Side-chain swaps in a nanobody against an MmcQ/YjbR family protein

The target is an MmcQ/YjbR family DNA-binding protein from Bacteroidota.

Target sequence: MDVFYSPYLNFLRQTVEHLPAVTEKLCFETPAFYVNDKLFARIREDGETLVINTEERDKWIEEDPDTFYITDHYLKSKYMLISLSSVKQVTLKELLTRAWKNRAPKKLLKLFEENNE

Starting nanobody, numbered sequentially along the chain: EVQLVESGGGLVQPGGSLRLSCAASGRIIKISQMAWYRQAPGKGRELVAGIEGDDLILYADSVKGRFTISRDNAKNTLYLQMNSLRPEDTAVYYCVAEVKIPASAGSPTTINLEYWGQGTLVTVSS

Predicted complex (target, then binder):
Amino acid sequence: MDVFYSPYLNFLRQTVEHLPAVTEKLCFETPAFYVNDKLFARIREDGETLVINTEERDKWIEEDPDTFYITDHYLKSKYMLISLSSVKQVTLKELLTRAWKNRAPKKLLKLFEENNE
Amino acid sequence: EVQLVESGGGLVQPGGSLRLSCAASGRIIKISQMAWYRQAPGKGRELVAGIEGDDLILYADSVKGRFTISRDNAKNTLYLQMNSLRPEDTAVYYCVAEVKIPASAGSPTTINLEYWGQGTLVTVSS
């Protein structure tokens, strides 16, 4: 298999750059972002869809179902799909930050909130 | 030493079912990711199904709806229920896990390593 390609990967890397202790590794052969060994975002095999951890997916899907959605596979999980071609950059940054916060250890989250927000 | 051992392969007719198991043993702190890969004769390995953490499951499009992956964390065991089997499912099936272990005996430092089982053969033929 050749190198994974996504036109959005460098943008995602830049978007999470302000988040402390993020590591990138492959999750099922595509790039994914972790904090404290916990996944918070993963690019799907198509290179155009992001799987993201969220507590509020019903709200996002109701607001913009062309951009935010799930398939039956994700019904009982805390993940949502995002169309990277249609999501606004500011919204994506907010969602990635929230996903990171959901997975970050308490000590790290406290430090992050003291230094910005 | 961490070891993954697959079982449950065999010969089955088209439309039949098999259940694969993979038992992980050794000095394991945590298993974060487990997956099944398969390799048909003359082909490369391909991801079949995976579990990341407690709640993210992936299936290859070719098996979606027919195969079900699950894990038993108390037993460190991964399962693959394979239904509606087809001749193109014929392959050696490998269990793969990302495992956190101590970096050395008695060390508080840990490392993550990827381990592969030896494989179990599934043959789907009349």

All structures and binding effects here are computed, and only experiments could confirm them.

1. The first mutant carries G50E in the nanobody's CDR2, where Gly50 only grazes the target's Phe28. It ranks worse than the starting design, which remains the incumbent. The model cannot place the mutant on the target with confidence, so there are no new contacts to interpret. Glycine has no side chain, and this spot may lack room for one.

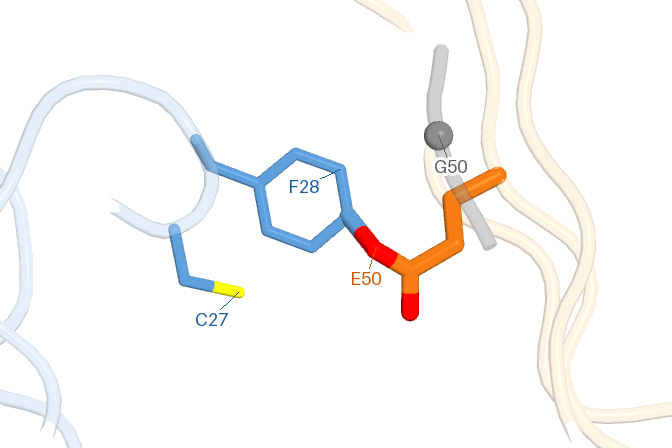
G50E near target Cys27 and Phe28, with the old residue in gray, the new side chain in orange and target residues in blue. In every panel, a dashed line is a polar contact in that particular model; a bond that most other predictions lack is treated as absent in the text.

2. In CDR1, S32L replaces a serine that has no consistent contact with the target. Predicted affinity increases, and this mutant becomes the incumbent. Leu32 rests against the target's Asp37, which also gains a hydrogen bond from the binder's Asn112, while binder Leu56 loses contact with target Leu39. The longer side chain probably spans a gap that serine leaves open.

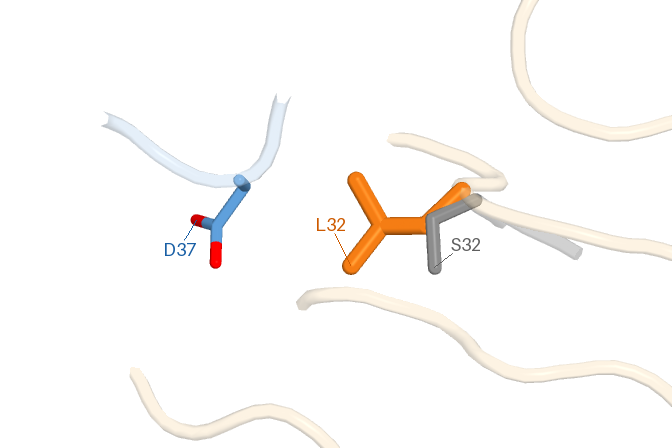
S32L beside target Asp37.

3. E52W puts tryptophan in place of CDR2's Glu52, which lies against the target's Cys27, Phe28, Tyr34 and Leu39 and hydrogen-bonds to Tyr34. The modelled interface deteriorates sharply, and the swap is dropped. No reliable binding arrangement emerges. Although these largely nonpolar neighbours might seem to suit tryptophan, its rigid double ring is probably too large to fit among them.

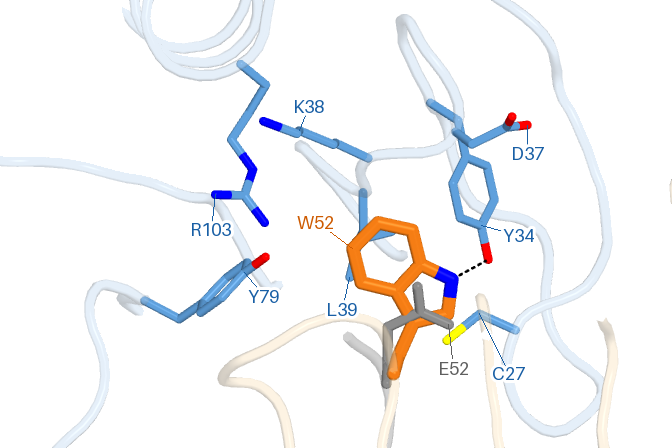
E52W with surrounding target residues, including Cys27, Tyr34, Leu39 and Tyr79.

4. L32I exchanges the binder's Leu32, which touches target Asp37, for its isomer. Predicted affinity is lower, so leucine stays. Ile32 still touches Asp37, and the contacts alone do not explain the difference. Isoleucine branches closer to the backbone, which may suit the shape of CDR1 less well.

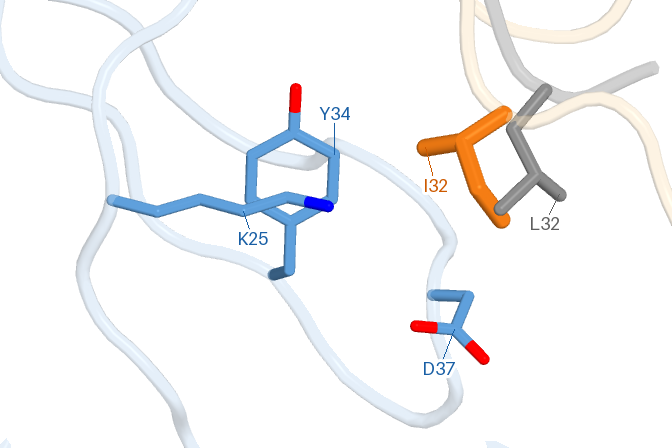
L32I near target Lys25, Tyr34 and Asp37.

5. Met34 in CDR1 makes only glancing contact with the target's Phe28, and M34Q gives it a polar side chain of similar length. The ranking is essentially unchanged, and the incumbent keeps methionine. Gln34 is just as marginal to the interface, which suggests that polarity here matters little to the target.

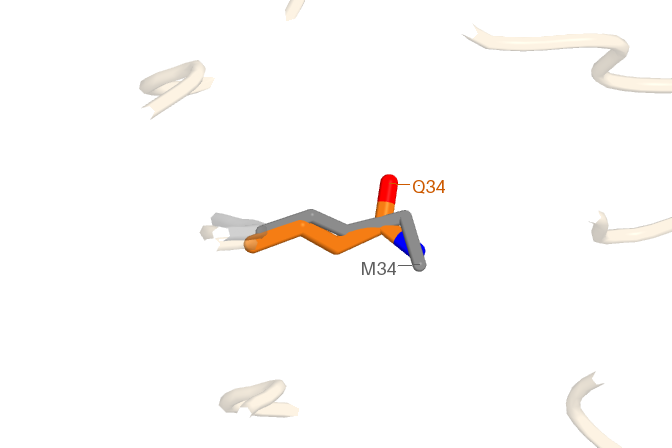
M34Q, with no target residue close enough to be drawn.

6. M34V replaces the same methionine, at the fringe of target Phe28, with a short, branched residue. Predicted affinity stays about level, and the swap is not carried forward. Val34 also just brushes Phe28, while the binder's Ile57 loses its packing against target His73. Position 34 appears to tolerate changes in size as well as polarity.

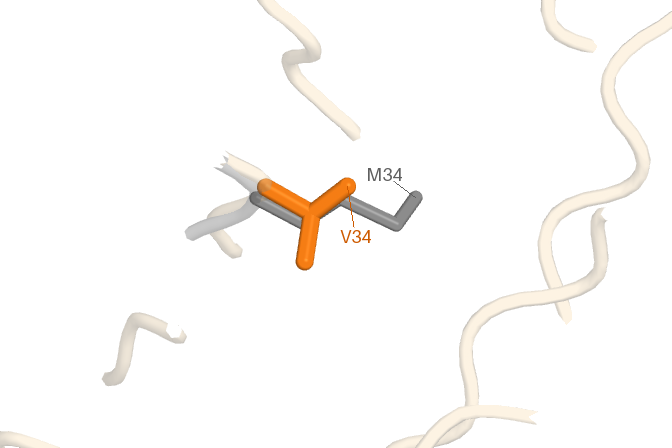
M34V, with no target residue near enough to appear.

7. The swap I57T alters a CDR2 isoleucine that leans on the target's His73 and hydrogen-bonds to it through the backbone. This mutant ranks about the same as the incumbent, so Ile57 remains. Thr57 keeps the backbone bond and trades the packing for another hydrogen bond to His73. Elsewhere, binder Leu47, Leu56 and Glu98 settle against target Glu29, Phe28 and Lys25, respectively. The backbone bond, which either residue can make, may be what matters here, and extra contacts need not raise predicted affinity.

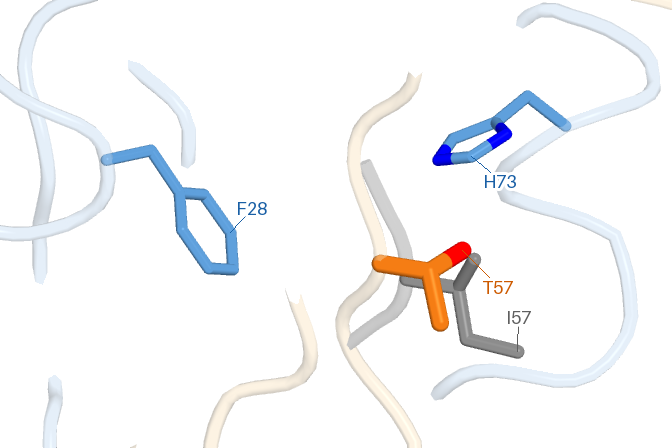
I57T beside target Phe28 and His73.

8. Y59R replaces CDR2's Tyr59, which also rests on His73 in a target helix, with a flexible, positively charged residue. The model finds little difference, and the incumbent stands. Arg59 hardly reaches His73. Since that loss has no clear cost, the tyrosine's contact probably contributes only modestly.

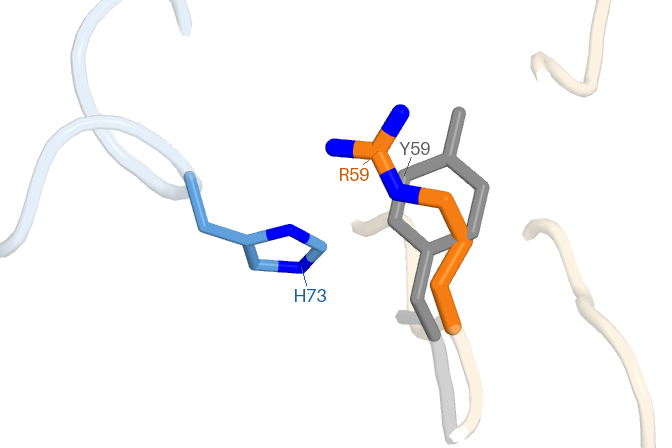
Y59R beside target His73.

9. With L58N, a polar amide replaces the CDR2 leucine that sits against the target's Phe28. The modelled interface improves, making this mutant, which retains Leu32, the incumbent. Asn58 keeps the Phe28 contact and adds a hydrogen bond to target Glu45. Binder Asp55 now bonds to the backbone of target Lys78, and binder Leu56 meets target Phe28 and Val51, though binder Gln33 leaves Phe28. Asparagine probably suits a boundary where an aromatic ring lies next to a charged loop, because it can engage both.

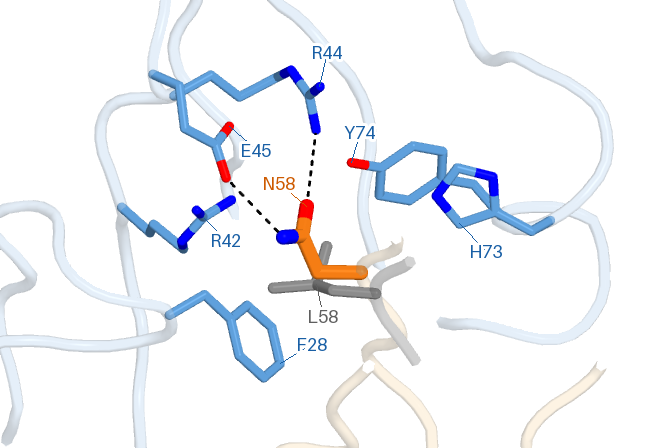
L58N among target residues including Phe28, Arg44, Glu45 and His73.

10. N58G removes the binder side chain that touches target Phe28 and bonds to Glu45. Predicted affinity decreases, and Asn58 is retained. Gly58 only skims the target's Phe28 and His73, and the hydrogen bond is gone. The lost contacts are the likely cause, perhaps together with the extra backbone freedom that glycine brings.

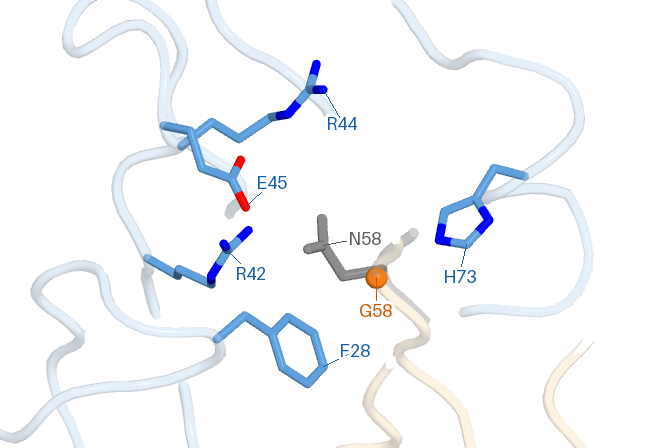
N58G with target Phe28, Arg42, Arg44, Glu45 and His73.

11. Asp55 in CDR2 lies against the target's Ser77 and Tyr79 and hydrogen-bonds to the backbone of Lys78; D55L makes it hydrophobic. By the model, this mutant is far less likely to bind, and it is set aside. Its position on the target is too uncertain to yield contacts. Leucine's side chain cannot form hydrogen bonds, and aspartate often stabilizes tight turns, so the swap may disturb the shape of CDR2 as well as its contact with the target.

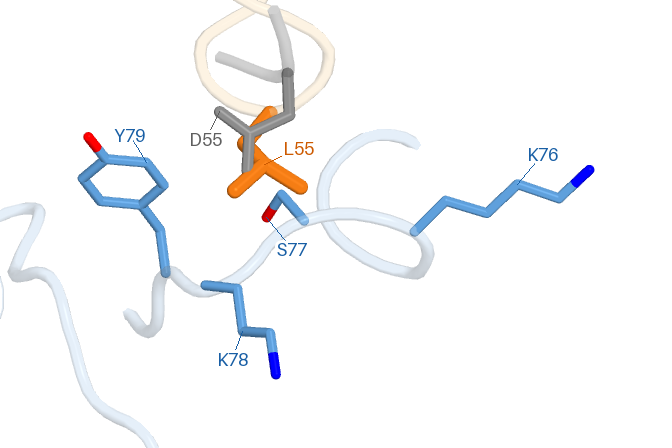
D55L laid onto the earlier design's pose, near target Lys76, Ser77, Lys78 and Tyr79.

12. In CDR3, N112H substitutes histidine for the asparagine that hydrogen-bonds to the target's Asp37. The mutant ranks far worse, leaving the incumbent in place. The model settles on no dependable complex. Histidine can also donate a hydrogen bond, but its ring is larger and holds the donor differently, so this site plausibly depends on asparagine's geometry.

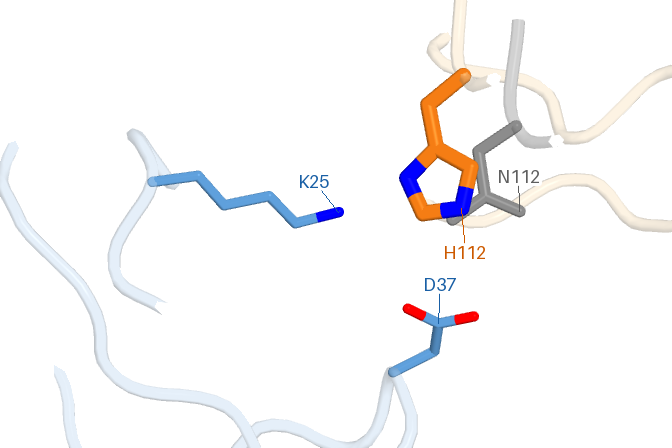
N112H near target Lys25 and Asp37.

13. E52F introduces phenylalanine at the binder's Glu52, which in the incumbent nestles among target Cys27, Phe28, Tyr34 and Leu39. Predicted affinity decreases steeply, and the swap is discarded. As with tryptophan, no trustworthy placement results. Together the aromatic swaps suggest that this site cannot accommodate a bulky ring, however compatible its chemistry looks.

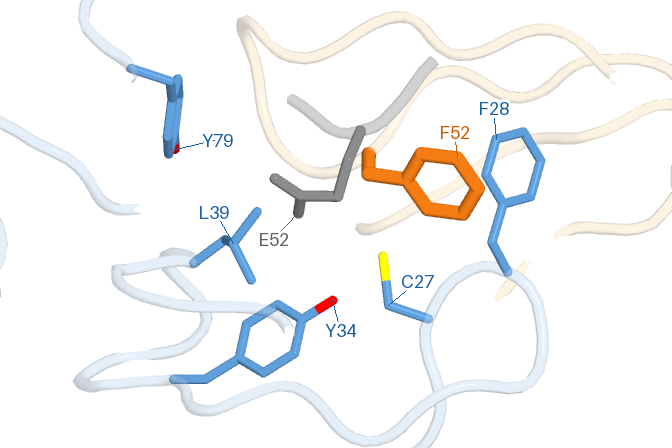
E52F among target Cys27, Phe28, Tyr34, Leu39 and Tyr79.

14. CDR2's Leu56 occupies a hydrophobic patch formed by the target's Phe28, Val51, Tyr74 and Tyr79, and L56F enlarges it. Predicted affinity is much lower, so the incumbent keeps leucine. Phe56 retains those neighbours and also reaches target Cys27, Leu39 and Arg42. Binder Gln33 returns to Phe28, but binder Asp55 loses its bond to the target's Lys78 backbone. The wider contact may reflect crowding that pushes CDR2 out of its preferred position.

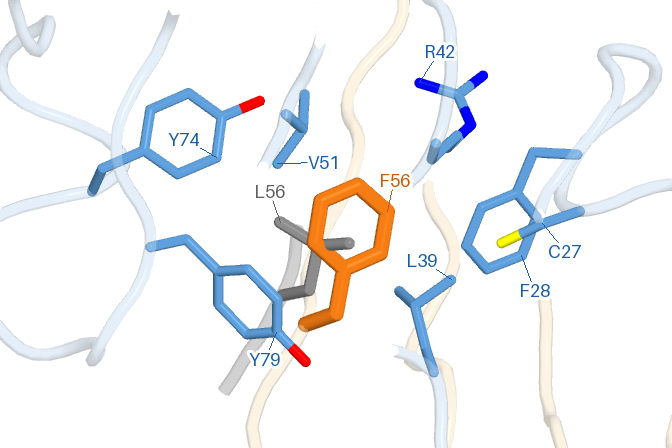
L56F among target residues including Phe28, Val51, Tyr74 and Tyr79.

15. G50F places an aromatic ring at the binder's Gly50, which scarcely meets target Phe28. The modelled interface deteriorates badly, and glycine stays. The model offers no convincing bound arrangement. Both a charged and a hydrophobic replacement rank worse here, which points to lack of space as the probable cause.

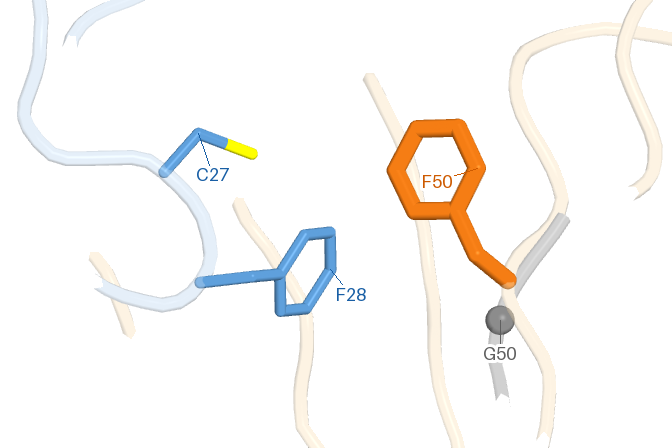
G50F near target Cys27 and Phe28.

16. E52T puts a small, neutral residue in place of the binder's Glu52, which contacts target Cys27, Phe28, Tyr34 and Leu39. This mutant ranks better and becomes the incumbent. Of those neighbours, Thr52 keeps only Phe28. Binder Asp54 now lies against target Tyr79, hydrogen-bonds to it and forms a salt bridge with target Arg103, while binder Asp55 gives up its contacts with Ser77, Lys78 and Tyr79. The smaller side chain probably lets CDR2 resettle and bring Asp54 into play, consistent with the poor showing of large rings at position 52.

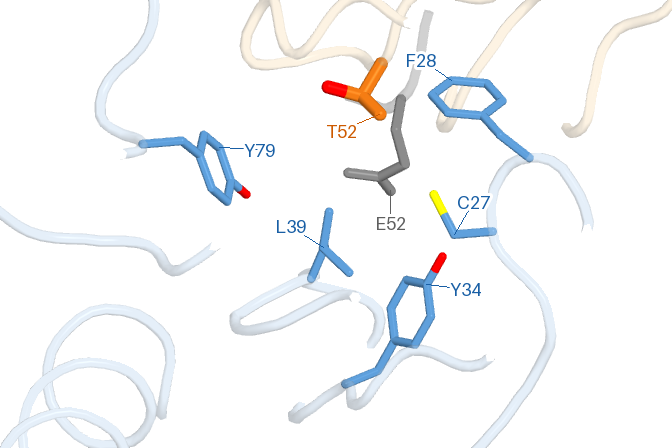
E52T among target Cys27, Phe28, Tyr34, Leu39 and Tyr79.

The best design of the series combines S32L, E52T and L58N. It ranks far better than the start, and its interface is predicted with moderate confidence.

Final nanobody sequence: EVQLVESGGGLVQPGGSLRLSCAASGRIIKILQMAWYRQAPGKGRELVAGITGDDLINYADSVKGRFTISRDNAKNTLYLQMNSLRPEDTAVYYCVAEVKIPASAGSPTTINLEYWGQGTLVTVSS

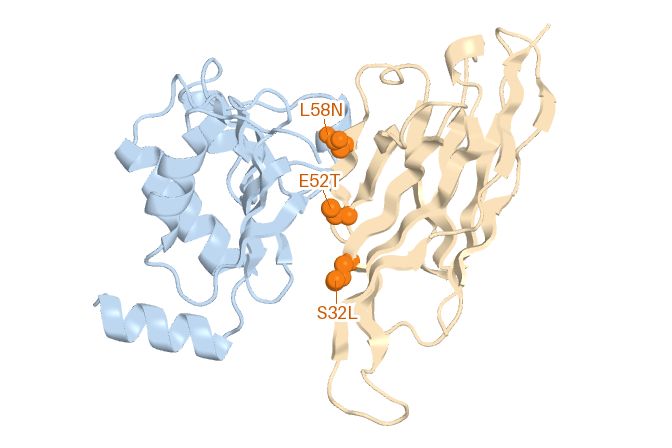
The whole final complex, with the target in pale blue, the binder in pale orange and the side chains that differ from the start as orange spheres.

The predictions favor a binder whose CDR2 fits closely around the target's Phe28 and the neighbouring hydrophobic patch. Among the residues tried, they prefer glycine at binder position 50, a compact threonine at 52, and leucine at 56 against target Val51, Tyr74 and Tyr79. At the rim they favor polar groups: binder Asp54 pairs with target Tyr79 and Arg103, and binder Asn58 touches Phe28 while hydrogen-bonding to target Arg44 and Glu45.

Outside CDR2, the model prefers leucine at binder position 32, although its Asp37 contact is not evident in the final complex. Binder Asn112 and Lys100 supply a hydrogen bond and a positive charge to target Asp37, and binder Glu98 pairs with target Lys25. Framework residues Tyr37 and Leu47 meet target Glu29 and Phe28, though they, like Glu98 and Lys100, are not tested by any swap. Binder positions 34, 57 and 59 tolerate the changes tried without clear benefit. The predictions argue against glutamate at 50, leucine at 55, glycine at 58, histidine at 112, and bulky aromatic rings at 50, 52 or 56.